The target is a RelE/ParE family toxin from a type II toxin-antitoxin system of Levilactobacillus parabrevis.

Target sequence: MEFQYYDWEEFKRFLNSLPNKDATELTELIFKIQKVGFSFSAKQQWIKKLSQNLYEIRSRRANNIQRVVYFHVENHIFVISHGFTKKTNKIPLHEINKAKRRKVIYLTRKDLHND

Starting minibinder sequence: SPAEEDDARARAFVLMFMLVQEHPELVRPGEYDLFRRVVARLMARGLGRELVRRLRGPPAEKIAYFRRLVEEER

Predicted structure:
Amino acid sequence: MEFQYYDWEEFKRFLNSLPNKDATELTELIFKIQKVGFSFSAKQQWIKKLSQNLYEIRSRRANNIQRVVYFHVENHIFVISHGFTKKTNKIPLHEINKAKRRKVIYLTRKDLHND
Amino acid sequence: SPAEEDDARARAFVLMFMLVQEHPELVRPGEYDLFRRVVARLMARGLGRELVRRLRGPPAEKIAYFRRLVEEER
């Protein structure tokens, strides 16, 4: 798996907003998922399917919970929509809808460019 | 303080992640994993704050610095 970023500067700001230990836990998990791939990462419960072609990376350190939402593009290429800190037991609908909108925009742009 | 050193350890890993993501063209296959290992060793020696201070230059100089650290370990 190779992760690309819908908006790298936004993701960088998210990482910088976290306590450094929480950010390290997340970035180390992203590295491991890229190295071992989808099947093993799913068995480890590091990732989970949210809806059709929408997935989450599940990072936790003590009571601090981060989620990163991503989607598949083609071959081994995946795009991270964004990350957020989970403040409740449920992922806010706003965060899921943000990722869905970004997925549509990204895949539509790719299709138009490819003709 | 010990708390400051713990924070510096974590910050160094985050800075290295960002560096490699922003400049993948400067990094050879497998080098990121080598960089992670040398950073972990320096942190075990209590050099995390020094490492974070050295991560303030142009990207190519940071990568060259990590390469030198890897070479010095071997």

Every structure and every change in binding described here comes from computational prediction, and none has been measured.

## M18R

What happens if arginine replaces M18, a residue in the binder's first helix that rests against the target's W8, K12 and L15?

Predicted affinity is much lower. R18 hydrogen-bonds to the target's N16, but it leaves L15, and the binder's R11 loses its own bond to N16. The mutation also puts a positive charge beside K12, so repulsion and poorer nonpolar packing probably both contribute.

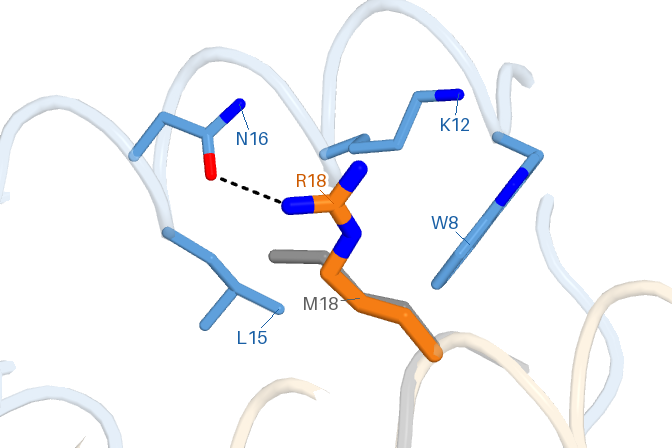
M18R beside the target's W8, K12, L15 and N16, with the old side chain in gray, the new one in orange and target residues in blue. Only one of the repeated predictions is pictured each time, with dashes for its possible hydrogen bonds; some don't hold up in repeat predictions, and the text doesn't count them.

## Q21L and E22W

Binder Q21 lies against the target's Y5 and W8, while binder E22 hydrogen-bonds to W8 and forms a salt bridge with K12. How does the design fare with both made hydrophobic, through Q21L and E22W?

Computed binding drops sharply. The variant has no reliable docked position, so its contacts cannot be read. Lost polar interactions or the bulk of tryptophan could be responsible, and the two mutations cannot be judged separately.

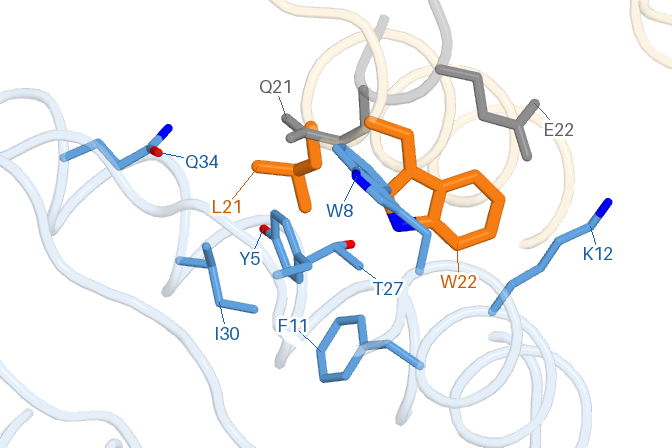
Q21L and E22W with the target's Y5, W8, F11, K12, T27, I30 and Q34.

## D7E and L42A

Binder D7 hydrogen-bonds to the target's N20, and L42, in the second helix, has no lasting contact with the target. What comes of combining D7E with L42A?

This variant is predicted to bind more tightly and becomes the best design so far, carrying both mutations forward. E7 keeps the bond to N20, and A42 stays clear of the target. Binder F13 gains contact with the target's T27, E28 and F31, while binder D33 and R36 move off F31. A small resettling of the helices may explain the gain, though neither mutation can be credited alone.

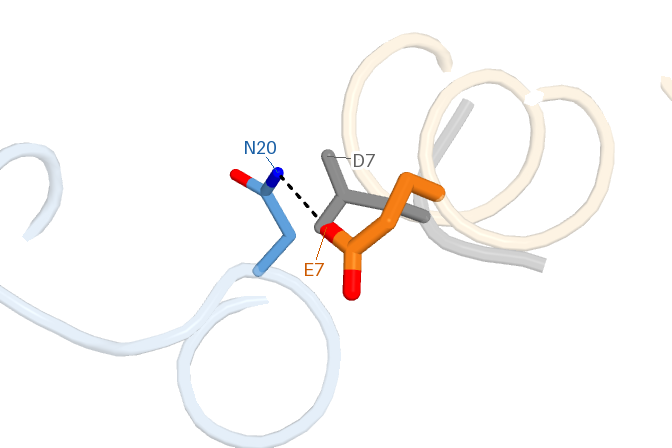
D7E next to the target's N20.

## F17K

Binder F17 sits among the target's W8, L15, T27, I30 and F31. What does a lysine do here?

The variant underperforms in silico by a wide margin, and the prediction no longer settles on a binding pose. This patch is mostly hydrophobic, so the likely cost is giving up an aromatic ring for a charge that needs water or a partner.

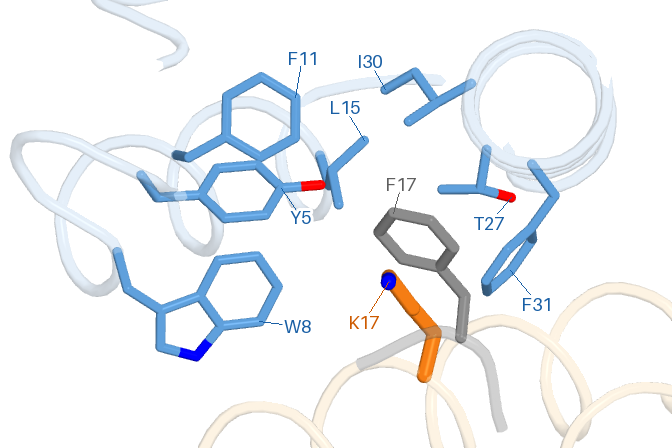
F17K with the target's Y5, W8, F11, L15, T27, I30 and F31.

## D6N and E7M

Binder D6 forms a salt bridge with the target's K21, and E7 hydrogen-bonds to N20. What is the effect of neutralizing both with D6N and E7M?

Computed binding goes down. N6 makes no sustained contact, and M7 only grazes N20. The loss of either polar interaction could account for the decline.

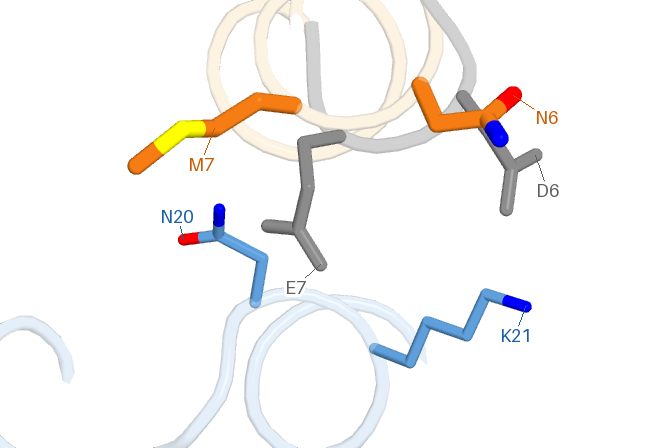
D6N and E7M near the target's N20 and K21.

## A10S and M18F

Binder A10 tucks against the target's N20 and K21, with a backbone hydrogen bond involving T24, and M18 covers W8, K12 and L15. How do A10S and M18F work together?

They leave the design predicted to bind far more weakly. S10 keeps the backbone bond but shifts from N20 and K21 toward T24, and F18 adds contact with N16. Binder R11 loses both N16 and N20, and F17 comes away from the target's F31. Either larger side chain may be nudging the helix out of place.

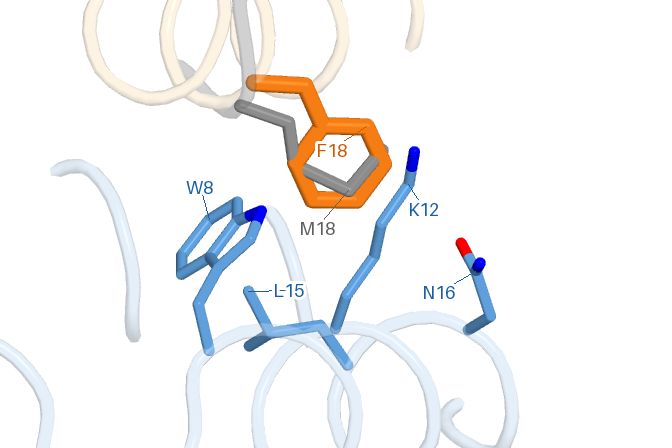
M18F among the target's W8, K12, L15 and N16.

## D6E and R11S

Binder D6 pairs with the target's K21, while R11 lies on N20 and hydrogen-bonds to N16. What if D6E lengthens the first and R11S shortens the second?

Predicted affinity is lower. E6 touches K21 without a salt bridge, and S11 bonds to N20 instead of N16. Serine is probably too short to span both asparagines, although either mutation could be the cause.

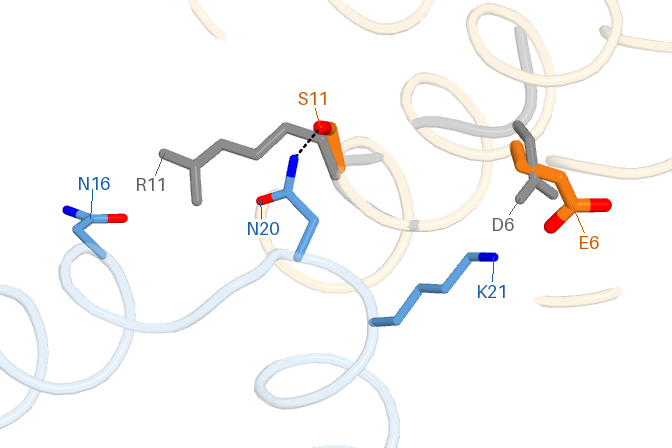
D6E and R11S with the target's N16, N20 and K21.

## E7I

Binder E7 hydrogen-bonds to the target's N20. How does isoleucine compare?

Computed binding falls steeply. I7 hardly reaches N20, and although binder R11 picks up a bond there, D6 and A10 lose interactions with the target's K21. As with methionine earlier, a nonpolar side chain cannot supply the hydrogen bond, which suggests that position 7 helps hold this end of the helix in place.

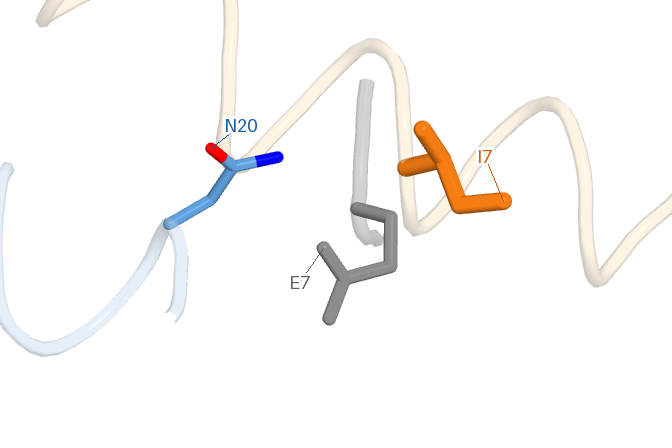
E7I beside the target's N20.

## L47S

Binder L47 lies in a loop and makes no consistent contact with the target. What does changing it to serine do?

The variant outperforms the best design so far in silico and takes its place, so L47S is carried forward. S47 is also away from the target. Elsewhere, binder V20 now meets the target's F31, and P29 reaches E2 and forms a backbone hydrogen bond with Q34, while F13 leaves F31 and F17 leaves W8. The effect appears indirect, perhaps through a change in how the binder's helices sit together.

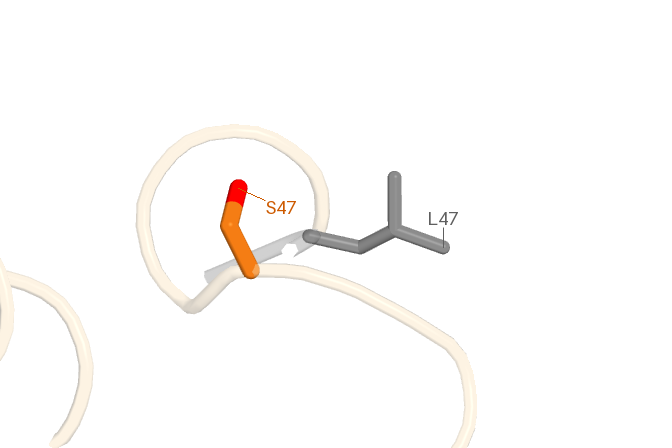
L47S, with no target residue close enough to be drawn.

## E22R

Binder E22 lies on the target's W8, hydrogen-bonds to it and forms a salt bridge with K12. What follows from reversing its charge with E22R?

Predicted affinity is about the same, and the mutation is not kept. R22 still rests on W8 but makes neither polar interaction. These bonds seem dispensable, possibly because water competes for them.

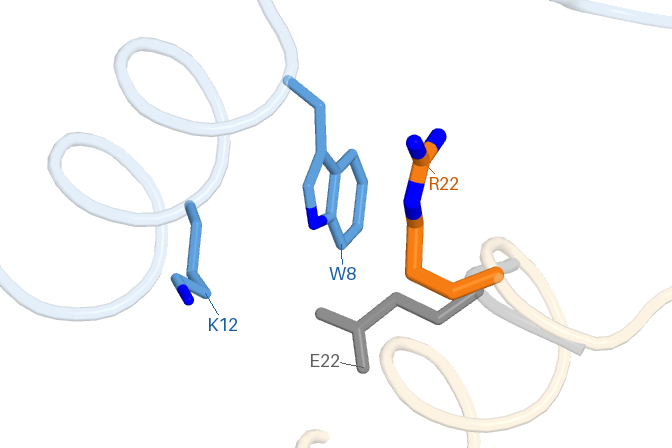
E22R with the target's W8 and K12.

## F17L and V27A

Binder F17 now contacts the target's L15, T27, I30 and F31, and binder V27, in a loop, just brushes F31. How does the design respond to trimming both with F17L and V27A?

It is predicted to bind much more weakly. L17 keeps T27 and F31 but misses L15 and I30, and A27 loses touch with the target. Binder F13, V20 and Q21 also lose interactions. Together with F17K, this suggests the patch needs a large hydrophobic side chain, though V27A may share the blame.

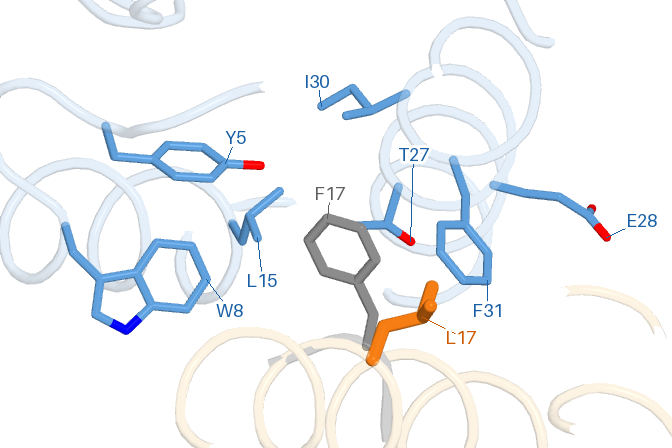
F17L with the target's Y5, W8, L15, T27, E28, I30 and F31.

## D33E

In the second helix, binder D33 leans on the target's K35 and forms a salt bridge with it. Does the longer glutamate of D33E make a difference?

Computed binding is essentially unchanged, and D33 stays. E33 makes the same interactions, presumably because the flexible lysine can meet either acid.

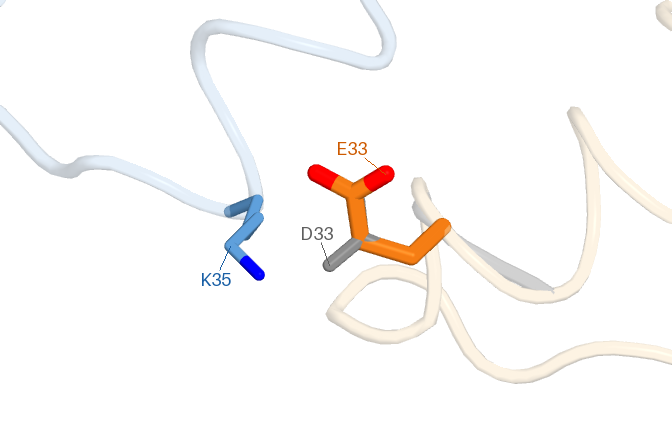
D33E next to the target's K35.

## F13Y and R56Q

Binder F13 lies across the target's T24, T27 and E28, while R56, in the third helix, has no regular target contact. What do F13Y and R56Q bring?

The variant performs about as well in silico, and neither mutation is retained. Y13 preserves the packing and adds a hydrogen bond to E28, and Q56 remains off the interface. The new bond may do little more than replace bonds to water.

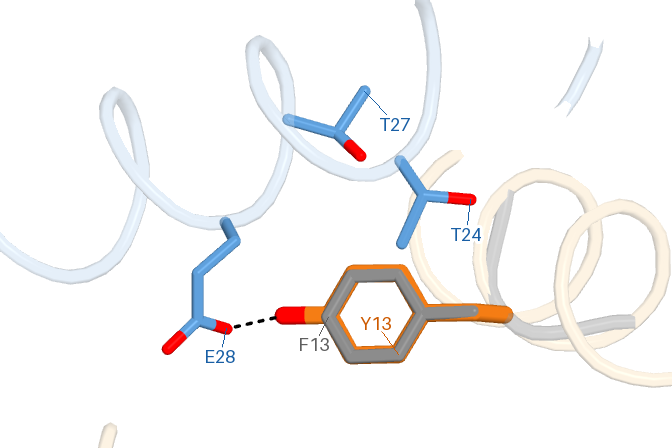
F13Y against the target's T24, T27 and E28.

## P29T and D33E

Binder P29 touches the target's E2 and Q34, with a backbone hydrogen bond to Q34, and D33 pairs with K35. What happens when P29T accompanies D33E?

Predicted affinity is lower. T29 keeps the packing but loses the backbone bond, E33 retains only its salt bridge, and binder Q21 loses a hydrogen bond to the target's Y5. Since D33E alone was neutral, P29T is the likelier cause, perhaps because proline's rigidity shapes the loop.

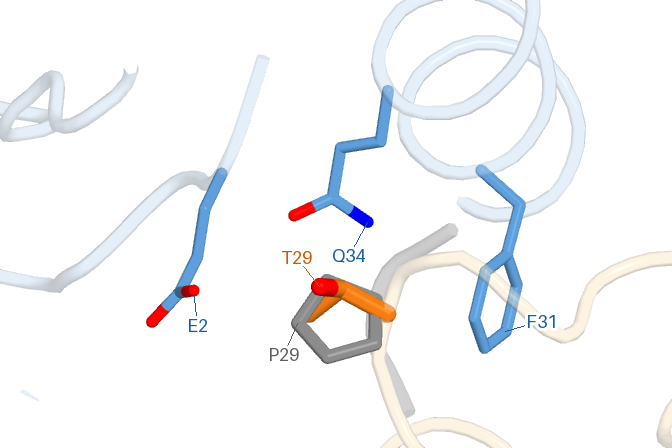
P29T near the target's E2, F31 and Q34.

## F35W

Binder F35 rests on the target's F31. How does the larger ring of F35W fare?

Computed binding holds roughly steady, so F35 stays. W35 also lies on F31, and binder V27 gains contact there, while D33 loses its packing against K35. There seems to be room for either ring.

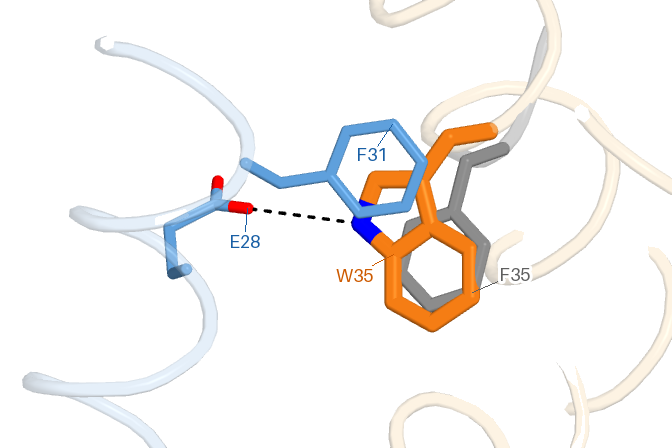
F35W with the target's E28 and F31.

## D6Y

In the best design so far, binder D6 only skims the target's K21. What does tyrosine do in its place?

The variant is predicted to bind far more weakly. Y6 lies against K21, but binder A10 loses that contact, and the distant bonds from Q21 to the target's Y5 and from P29 to Q34 disappear. The local contacts do not explain so large a drop, though the ring may tilt the whole binder.

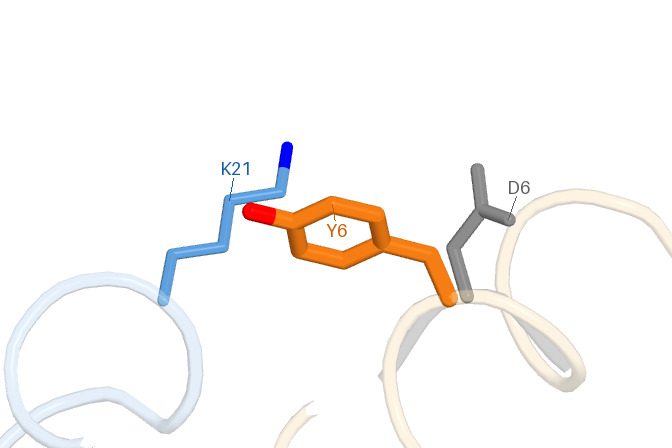
D6Y beside the target's K21.

## The resulting design

The best design overall carries D7E, L42A and L47S. It has a confidently modelled interface and much higher predicted affinity than the starting design.

Final sequence: SPAEEDEARARAFVLMFMLVQEHPELVRPGEYDLFRRVVARAMARGSGRELVRRLRGPPAEKIAYFRRLVEEER

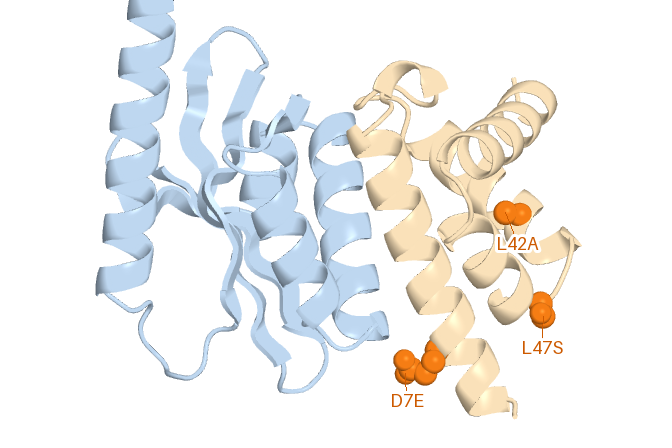
The whole final complex, with the target in pale blue, the binder in pale orange and side chains that differ from the start as orange spheres.

## What this target wants

The predictions favor a first helix with a hydrophobic center. Binder F17 fills the patch formed by the target's L15, T27, I30 and F31, and flexible, uncharged M18 covers W8, K12 and L15. Position 13 appears to accept phenylalanine or tyrosine over T24, T27 and E28.

Near the target's N20 and K21, they favor a hydrogen-bonding acid at binder position 7 and aspartate at 6. Small A10 and long R11 are also worth keeping, as are Q21 and P29 near the target's Y5 and Q34, although these were changed only in pairs. There is more freedom at 22, which tolerates charge reversal, at 33, which takes either acid, and at 35, which takes phenylalanine or tryptophan.

The predictions argue against a positive charge at 17 or 18, a nonpolar residue at 7, a bulky ring at 6 and probably a smaller side chain at 17. They also reward looking beyond the interface, since serine at 47 raises computed binding without touching the target.